# Antibody Fv variants against a type 11 methyltransferase

The target is methyltransferase type 11 from Bacteroidota, possibly a single domain of it.

Target sequence: MVEVYRTNVEQSEHANALLLQFNKLFPCYEVNFDLDDCDRILRVESNSTAIEVQEIISVLQDYGFSAEVLV

Starting Fv, numbered sequentially along each chain: VH: QVQLVQSGAEVKKPGASVKVSCKASGYTFKYADYHWVRQAPGQGLEWMGRIIFYNGDTKYAPRLQDRVTMTRDTSTSTVYMELSSLRSEDTAVYYCARLYLFTISSLPTYIYWGQGTTVTVSS VL: DVVMTQSPLSLPVTLGQPASISCKSSQSLVDSDGDIGLNWFQQRPGQSPRRLIYKASRRASGVPDRFSGSGSGTDFTLKISRVEAEDVGVYYCMQDLEDTWTFGQGTRLEIK

Computed backbone of the complex, before any changes:
């Protein structure tokens, strides 16, 4: 399963810190940013479990960022 | 303001167990890590382990892994550290520490510490 | 297991003079992303520890700029450019790689 989010994350240092946190909280997910995209894309993939969409958004919010699912 | 409030002082006999609680007051942050650190009288800091509050995953210091258990209660925003088979060498102040999520260099980095819990192991 | 070794263990300093504390790790503290998992803590008498430095050289919020960290790989240094009376306490280096913590033995800073 794959979910894609628009975010307001702009700096690679912030993206790298978030990726470390996502790997710790959701060890079954594969996560990456595409900050060159105009939507500052966060991509989340899970091979074995459903993606906790609201939890991903909540993590970003706790860092002071925002995210929404792209349709 | 976030505060970590730990349970009160304990006096135990060798061979007993102790369970120390650490409760966040104010804003609850379910994605935080909680670490436990102890300090024997006049000694340095010793890391005991950590629990990831969200999923309950634990890592323990190798010296303590056979005797330490960390758990959490999501409904009360509380973490627990239990140390079994107590020895006089376990006499220490036990701290919980909550790592605030922001470790990004351009944002504030905080570690919130509990007030400490004195555990005395004496015959 | 990572071993963290500090020197000196006791550091008497004259007010207004610089101080320097060394920390050596048994293995590289560079993680897979190139970040350095080296922290410095201060513990004032009767208080909980306080983080001064993270990622080897980054000052935590509210830490005066007289505190600086440097080093890479396995060798790290905390410097205080001008020691003040409030700097009395014990200083610890700490590694945080692989989501585990290891403290050095501590360096007691005292005003002589």
């Amino acid at each position: 399963m794959v979910e894609v989010y628009r975010t307001n994350v702009e700096q690679s240092e912030h993206a790298n810190a978030l990726l470390l946190q996502f790997n710790k909280l959701f060890p079954c997910y594969e996560v990456n940013f595409d900050l060159d995209d105009c939507d500052r894309i966060l991509r989340v993939e899970s091979n074995s479990t459903a993606i906790e969409v609201q939890e991903i958004i909540s993590v970003l919010q706790d860092y002071g960022f925002s995210a929404e699912v792209l349709v | 303001q976030v505060q970590l409030v730990q349970s009160g002082a304990e006096v135990k006999k060798p061979g007993a167990s102790v369970k120390v609680s650490c409760k966040a007051s104010g804003y609850t942050f379910k994605y935080a890590d909680y670490h436990w650190v102890r300090q024997a009288p006049g000694q340095g800091l010793e890391w005991m382990g950590r629990i990831i509050f969200y999923n309950g995953d634990t890592k323990y210091a190798p010296r303590l892994q056979d005797r330490v258990t960390m758990t959490r209660d999501t409904s009360t925003s509380t973490v627990y550290m239990e140390l079994s088979s107590l020895r006089s060498e376990d006499t220490a102040v036990y701290y919980c520490a909550r790592l605030y999520l922001f470790t990004i260099s351009s944002l504030p980095t905080y570690i919130y510490w509990g007030q400490g819990t004195t555990v005395t192991v004496s015959s | 297991d990572v071993v963290m070794t500090q020197s000196p263990l006791s550091l008497p300093v004259t007010l207004g003079q610089p101080a320097s504390i060394s920390c050596k790790s048994s293995q590289s503290l560079v993680d897979s992303d190139g970040d350095i998992g080296l922290n410095w803590f201060q513990q004032r008498p009767g208080q909980s520890p306080r983080r001064l430095i993270y990622k080897a050289s980054r000052r935590a919020s509210g830490v005066p700029d007289r505190f600086s960290g440097s080093g890479s790989g396995t060798d790290f240094t905390l410097k205080i450019s001008r020691v003040e009376a409030e700097d009395v306490g014990v200083y610890y280096c700490m590694q945080d790689l692989e989501d585990t913590w290891t403290f050095g033995q501590g360096t007691r800073l005292e005003i002589k």

All structures and outcomes here are computed predictions, and none is measured in an assay.

## 1. Heavy Y54→R

Predicted affinity after heavy Y54→R stands below that of the reference, which is the starting Fv. The CDR-H2 tyrosine lies against target L25, F26 and E55, while the arginine variant cannot be placed reliably. A ring probably suits this largely hydrophobic patch better than a flexible cation, even with a glutamate nearby.

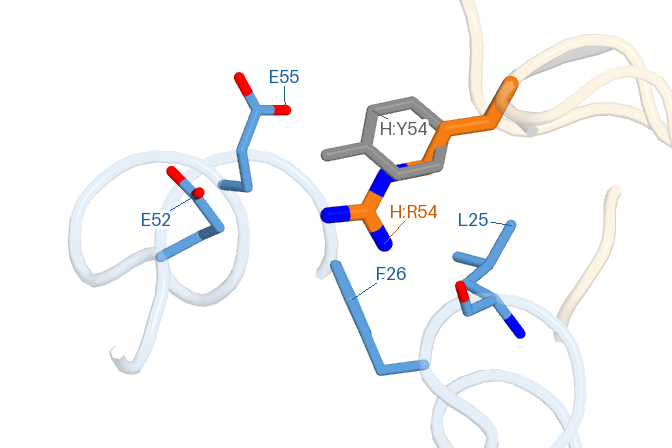
Heavy Y54→R overlaid on the reference pose, with the old side chain gray, the new one orange, and target L25, F26, E52 and E55 blue. Here and below, any dashes link polar atoms that lie close in one sampled model; the description keeps to bonds found in a majority of the models.

## 2. Heavy D33→Y / heavy N55→Y

Modelled binding after heavy D33→Y / heavy N55→Y is worse than that of the reference. Heavy D33 normally forms a salt bridge with target K24, and heavy N55 hydrogen-bonds to the backbone of target L25. With two tyrosines, no dependable pose emerges. Lost charge or added bulk could be responsible.

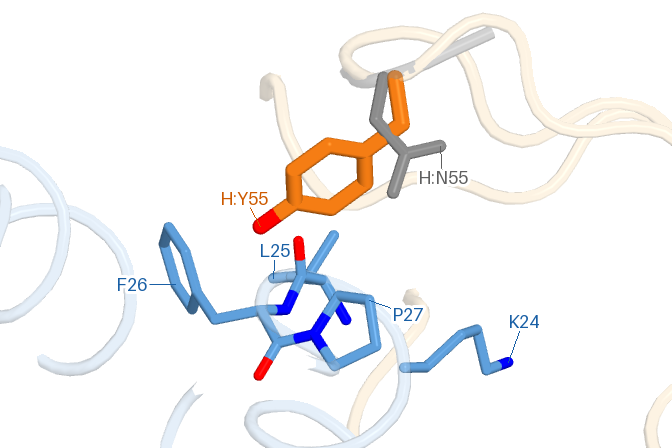
Heavy N55→Y overlaid on the reference pose beside target K24, L25, F26 and P27.

## 3. Light R58→N

If light R58→N is introduced, the prediction is essentially no change in binding, and the reference stays. The CDR-L2 arginine's salt bridge to target E13 disappears, as does the one from light K55. Heavy Y31 gains a hydrogen bond to the backbone of target E55. Either the bridges contribute little or this gain offsets them.

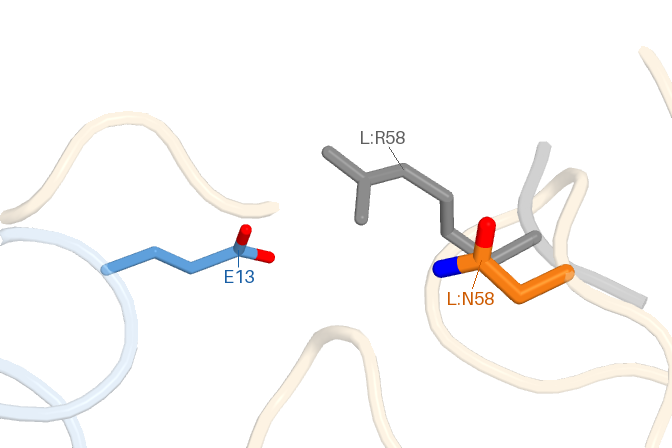
Light R58→N with target E13.

## 4. Heavy K30→L / light R58→Y

Heavy K30→L / light R58→Y is predicted to be unfavorable for binding. The mutations remove the positive partners of target E55 and E13, respectively, and the pose becomes uncertain. Since design 3 tolerates losing light R58, suspicion falls on heavy K30→L, although the new tyrosine may also fit poorly.

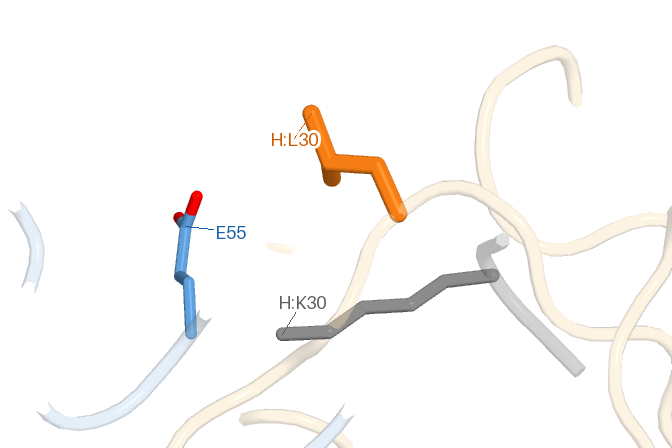
Heavy K30→L with target E55.

## 5. Heavy S105→P / light R58→N

Computed affinity after heavy S105→P / light R58→N falls below that of the reference. Heavy S105 has no steady target contact, light R58 pairs with target E13, and the variant's own contacts cannot be read reliably. Light R58→N is neutral alone, which suggests that proline constrains the CDR-H3 backbone unhelpfully.

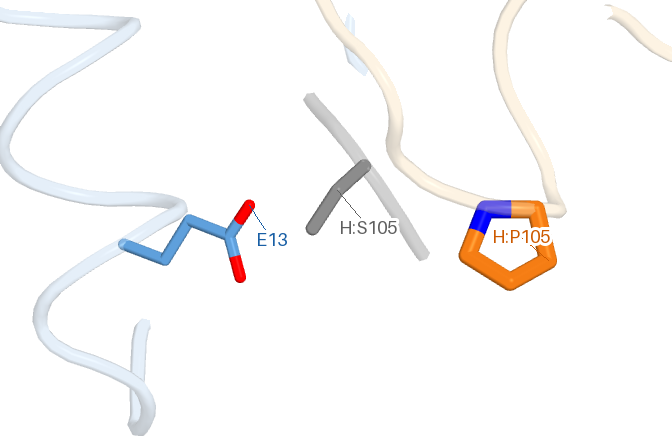
Heavy S105→P overlaid on the reference pose, with target E13.

## 6. Heavy Y31→R

Binding after heavy Y31→R is expected to be worse than that of the reference. This CDR-H1 tyrosine nestles among target L25, S58, V59 and D62, hydrogen-bonds to target E55, and makes a backbone hydrogen bond to target Q21. Arginine yields no convincing pose, plausibly because it cannot reproduce a flat packing surface tipped with a hydroxyl.

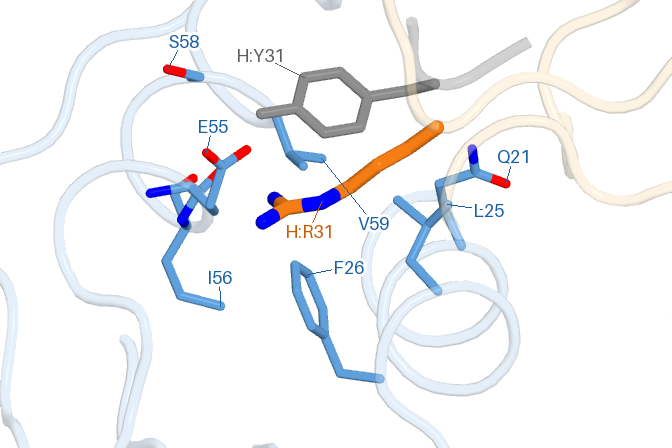
Heavy Y31→R overlaid on the reference pose among target Q21, L25, F26, E55, I56, S58 and V59.

## 7. Light D99→Q

If light D99→Q is introduced, the predicted verdict is impaired binding. The CDR-L3 aspartate rests against target K24 and forms a salt bridge with it, as heavy D33 also does. With neutral glutamine the complex is poorly defined, suggesting that this second acidic partner matters.

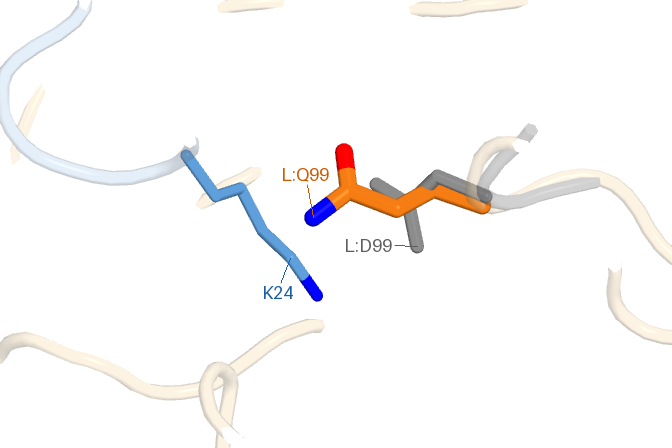
Light D99→Q overlaid on the reference pose beside target K24.

## 8. Light G37→Y

Light G37→Y is computed to be favorable for binding, and this design becomes the reference. Glycine at this CDR-L1 position makes no steady contact, whereas tyrosine just grazes target L20. The ring may cover a little hydrophobic surface or steady the loop, but so light a touch is an incomplete explanation.

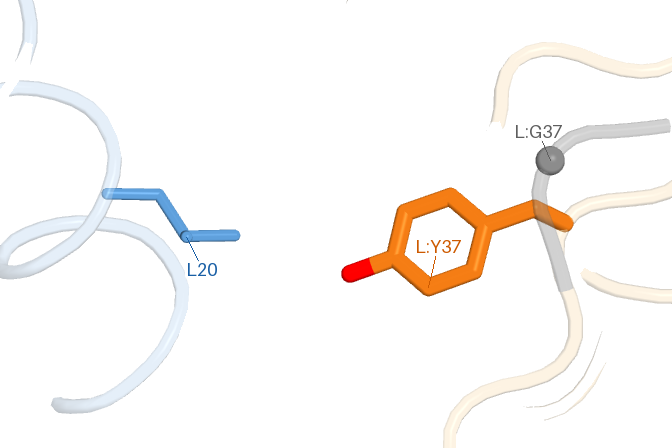
Light G37→Y with target L20.

## 9. Light D33→N

Predicted affinity after light D33→N stands above that of the reference, so the mutation is kept alongside light Y37. The CDR-L1 aspartate only brushes target N16, while asparagine packs against it. A neutral amide of similar size probably costs less to withdraw from water than a carboxylate.

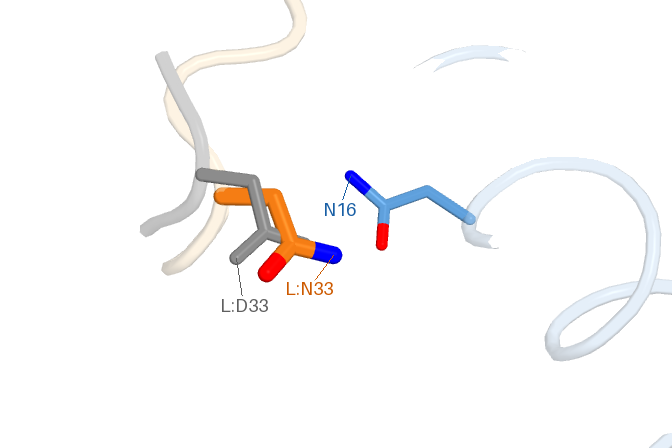
Light D33→N with target N16.

## 10. Heavy N55→Y / heavy L101→F

Modelled binding after heavy N55→Y / heavy L101→F is far worse than that of the reference. There, heavy N55 hydrogen-bonds to the backbone of target K24 and L25, and heavy L101 skims target A17 and Y63. The variant has no trustworthy pose, and either ring could crowd its site. Heavy N55→Y also features in the loss in design 2, but neither design isolates it.

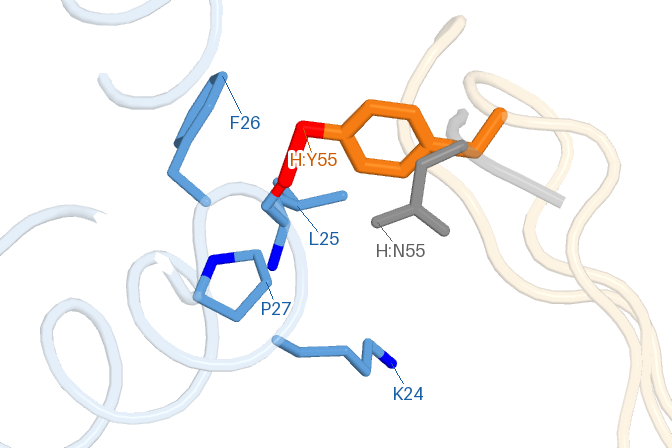
Heavy N55→Y with target K24, L25, F26 and P27.

## 11. Heavy Y34→I / heavy T103→D

If heavy Y34→I / heavy T103→D is introduced, the prediction is improved binding, and both mutations enter the reference. Neither position holds a steady target contact before or after. Elsewhere, heavy D33 gains a hydrogen bond to target Q21, heavy R98 a salt bridge to target D62, and heavy L101 packing against target A17. Heavy N55 loses its bond to the backbone of target L25. The benefit seems indirect, perhaps through a resettling of CDR-H1 and CDR-H3, and cannot be assigned to either mutation.

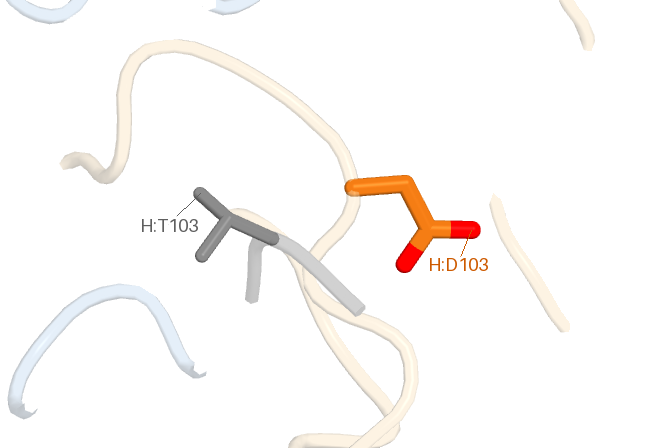
Heavy T103→D with the earlier binder overlaid on the new pose and no target residue near enough to draw.

## 12. Heavy I104→R / light R58→K

Heavy I104→R / light R58→K has no clear effect on predicted binding and is not kept. At heavy position 104, packing shifts from target Y63 to the loop residues G64 and F65, while light K58 preserves the bridge to target E13. Heavy N55 regains its bond to target L25, but packing is lost between heavy L101 and target A17, and between light K55 and target E13. These exchanges appear to cancel.

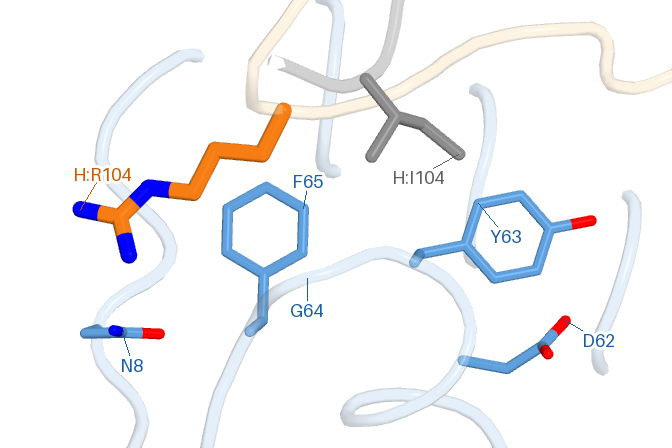
Heavy I104→R with target N8, D62, Y63, G64 and F65.

## 13. Heavy Y31→L / light D99→E

Computed affinity after heavy Y31→L / light D99→E stands far below that of the reference. No reliable binding geometry emerges. Leucine lacks the ring that lies between target L25 and V59 and the hydroxyl for target E55. Glutamate keeps its charge, but its extra length may misalign it with target K24. Either change, or both, could account for the drop.

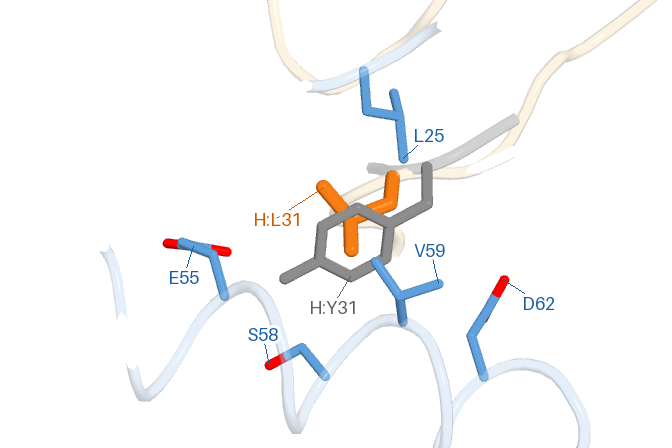
Heavy Y31→L with target L25, E55, S58, V59 and D62.

## 14. Heavy Y31→T / light R58→Q

Binding after heavy Y31→T / light R58→Q is predicted to be worse than that of the reference. Threonine keeps the backbone bond to target Q21 and the packing against S58 and V59, and hydrogen-bonds to target D62, but no longer reaches target L25 or E55. Light Q58 lets go of target E13, and light N33 of target N16. New packing by heavy K30 against target E55 and heavy Y100 against target D62 does not compensate. Given designs 3 and 6, the missing tyrosine is the likelier cause.

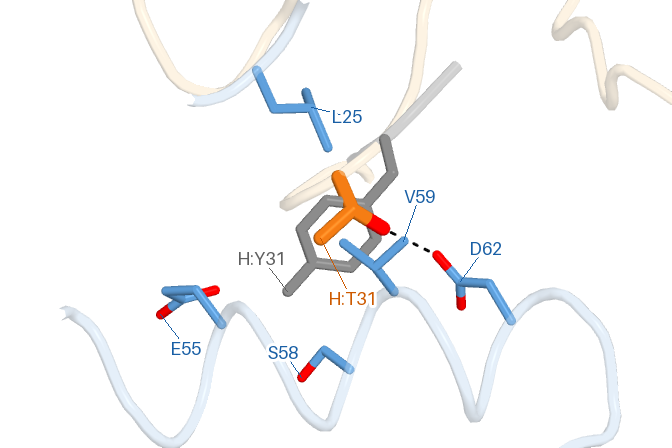
Heavy Y31→T with target L25, E55, S58, V59 and D62.

## 15. Light N33→H

If light N33→H is introduced, the computed verdict is about the same binding, and asparagine stays. Both side chains pack against target N16. Histidine is polar and mostly uncharged at neutral pH, which fits the idea that design 9 benefits from shedding a negative charge.

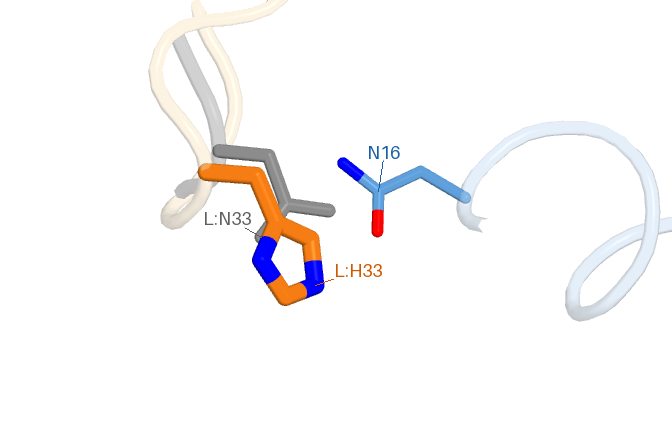
Light N33→H with target N16.

## 16. Heavy T28→S / heavy Y100→N

Heavy T28→S / heavy Y100→N is favorable for modelled binding, and both mutations are carried forward. Heavy T28 has a marginal contact with target D62 and heavy Y100 leans on target Y63, yet neither replacement makes a steady contact. Instead, heavy Y31 gains a backbone hydrogen bond to target Y63 and heavy L101 packs against target Q21 and Y63, while heavy I104 leaves target Y63. Smaller side chains may let their neighbors settle closer, though the two contributions are not separated.

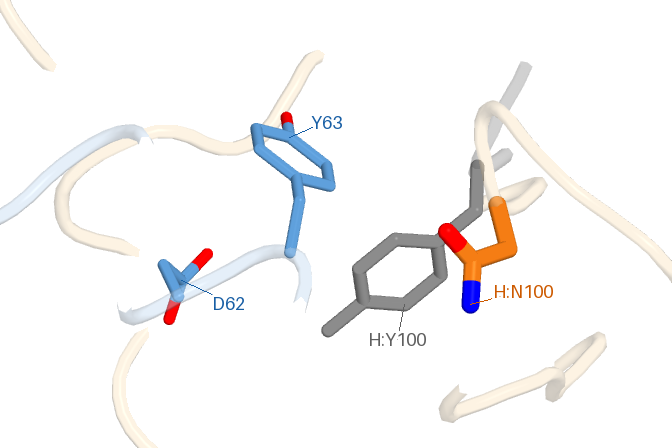
Heavy Y100→N with target D62 and Y63.

## 17. Heavy L101→D / light Y37→I

Predicted affinity after heavy L101→D / light Y37→I stands below that of the reference. Heavy L101 packs against target Q21 and Y63, and light Y37 now sits against target L20. Neither replacement keeps those contacts. Heavy Y31 also loses its bond to target Y63, heavy D33 its bond to target Q21, and heavy I104 replaces heavy F102 at target H14. Aspartate is probably costly to bury and isoleucine may be too short, but their shares are unresolved.

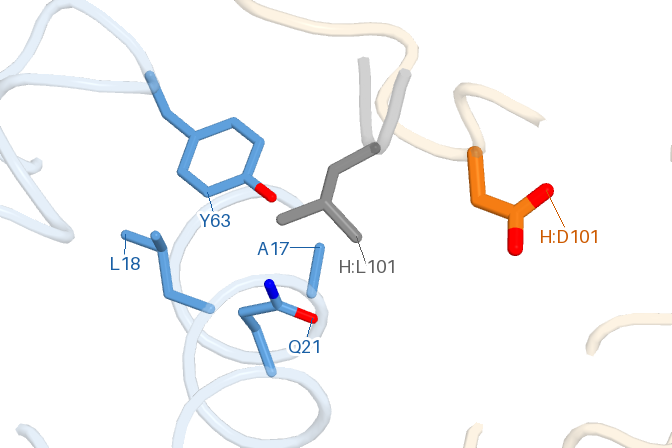
Heavy L101→D with target A17, L18, Q21 and Y63.

## Final design and target preferences

Design 16 ranks best overall, with predicted binding far better than the start and a moderately confident interface. It carries heavy T28→S / Y34→I / Y100→N / T103→D and light D33→N / G37→Y.

Final Fv: VH: QVQLVQSGAEVKKPGASVKVSCKASGYSFKYADIHWVRQAPGQGLEWMGRIIFYNGDTKYAPRLQDRVTMTRDTSTSTVYMELSSLRSEDTAVYYCARLNLFDISSLPTYIYWGQGTTVTVSS VL: DVVMTQSPLSLPVTLGQPASISCKSSQSLVDSNGDIYLNWFQQRPGQSPRRLIYKASRRASGVPDRFSGSGSGTDFTLKISRVEAEDVGVYYCMQDLEDTWTFGQGTRLEIK

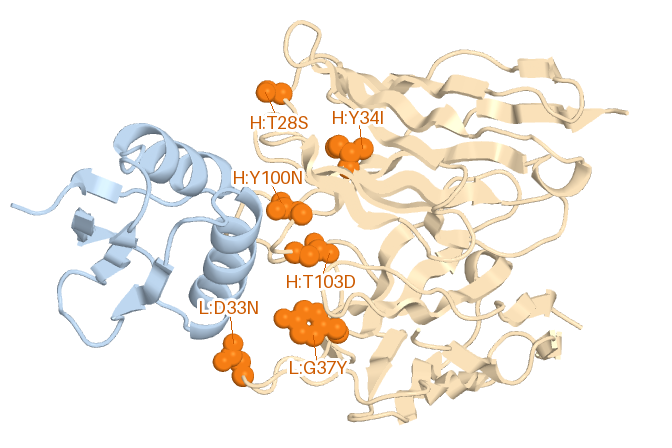
The whole final complex, with the target pale blue, the binder pale orange, and side chains that differ from the start as orange spheres.

The predictions favor tyrosines at heavy 31, among target L25, E55, S58, V59 and D62, and at heavy 54, against target L25 and F26. They also favor aspartate at light 99 facing target K24, tyrosine at light 37 over target L20, and a neutral polar residue at light 33 beside target N16. Single mutations support each of these preferences.

Contacts and paired mutations give weaker support to the charged heavy residues K30, D33 and R98, opposite target E55, K24 and D62, respectively. The same holds for a compact amide at heavy 55 along the target backbone and leucine at heavy 101 against target Q21 and Y63. Heavy F102 covers target H14, A17, L18 and F65 but is untested. The salt bridge from light R58 to target E13 appears dispensable.

The predictions argue against arginine in place of either key heavy-chain tyrosine and against neutralizing light D99. More tentatively, they disfavor shrinking heavy 31, adding rings at heavy 33, 55 or 101, and placing an acid at heavy 101 or proline at heavy 105.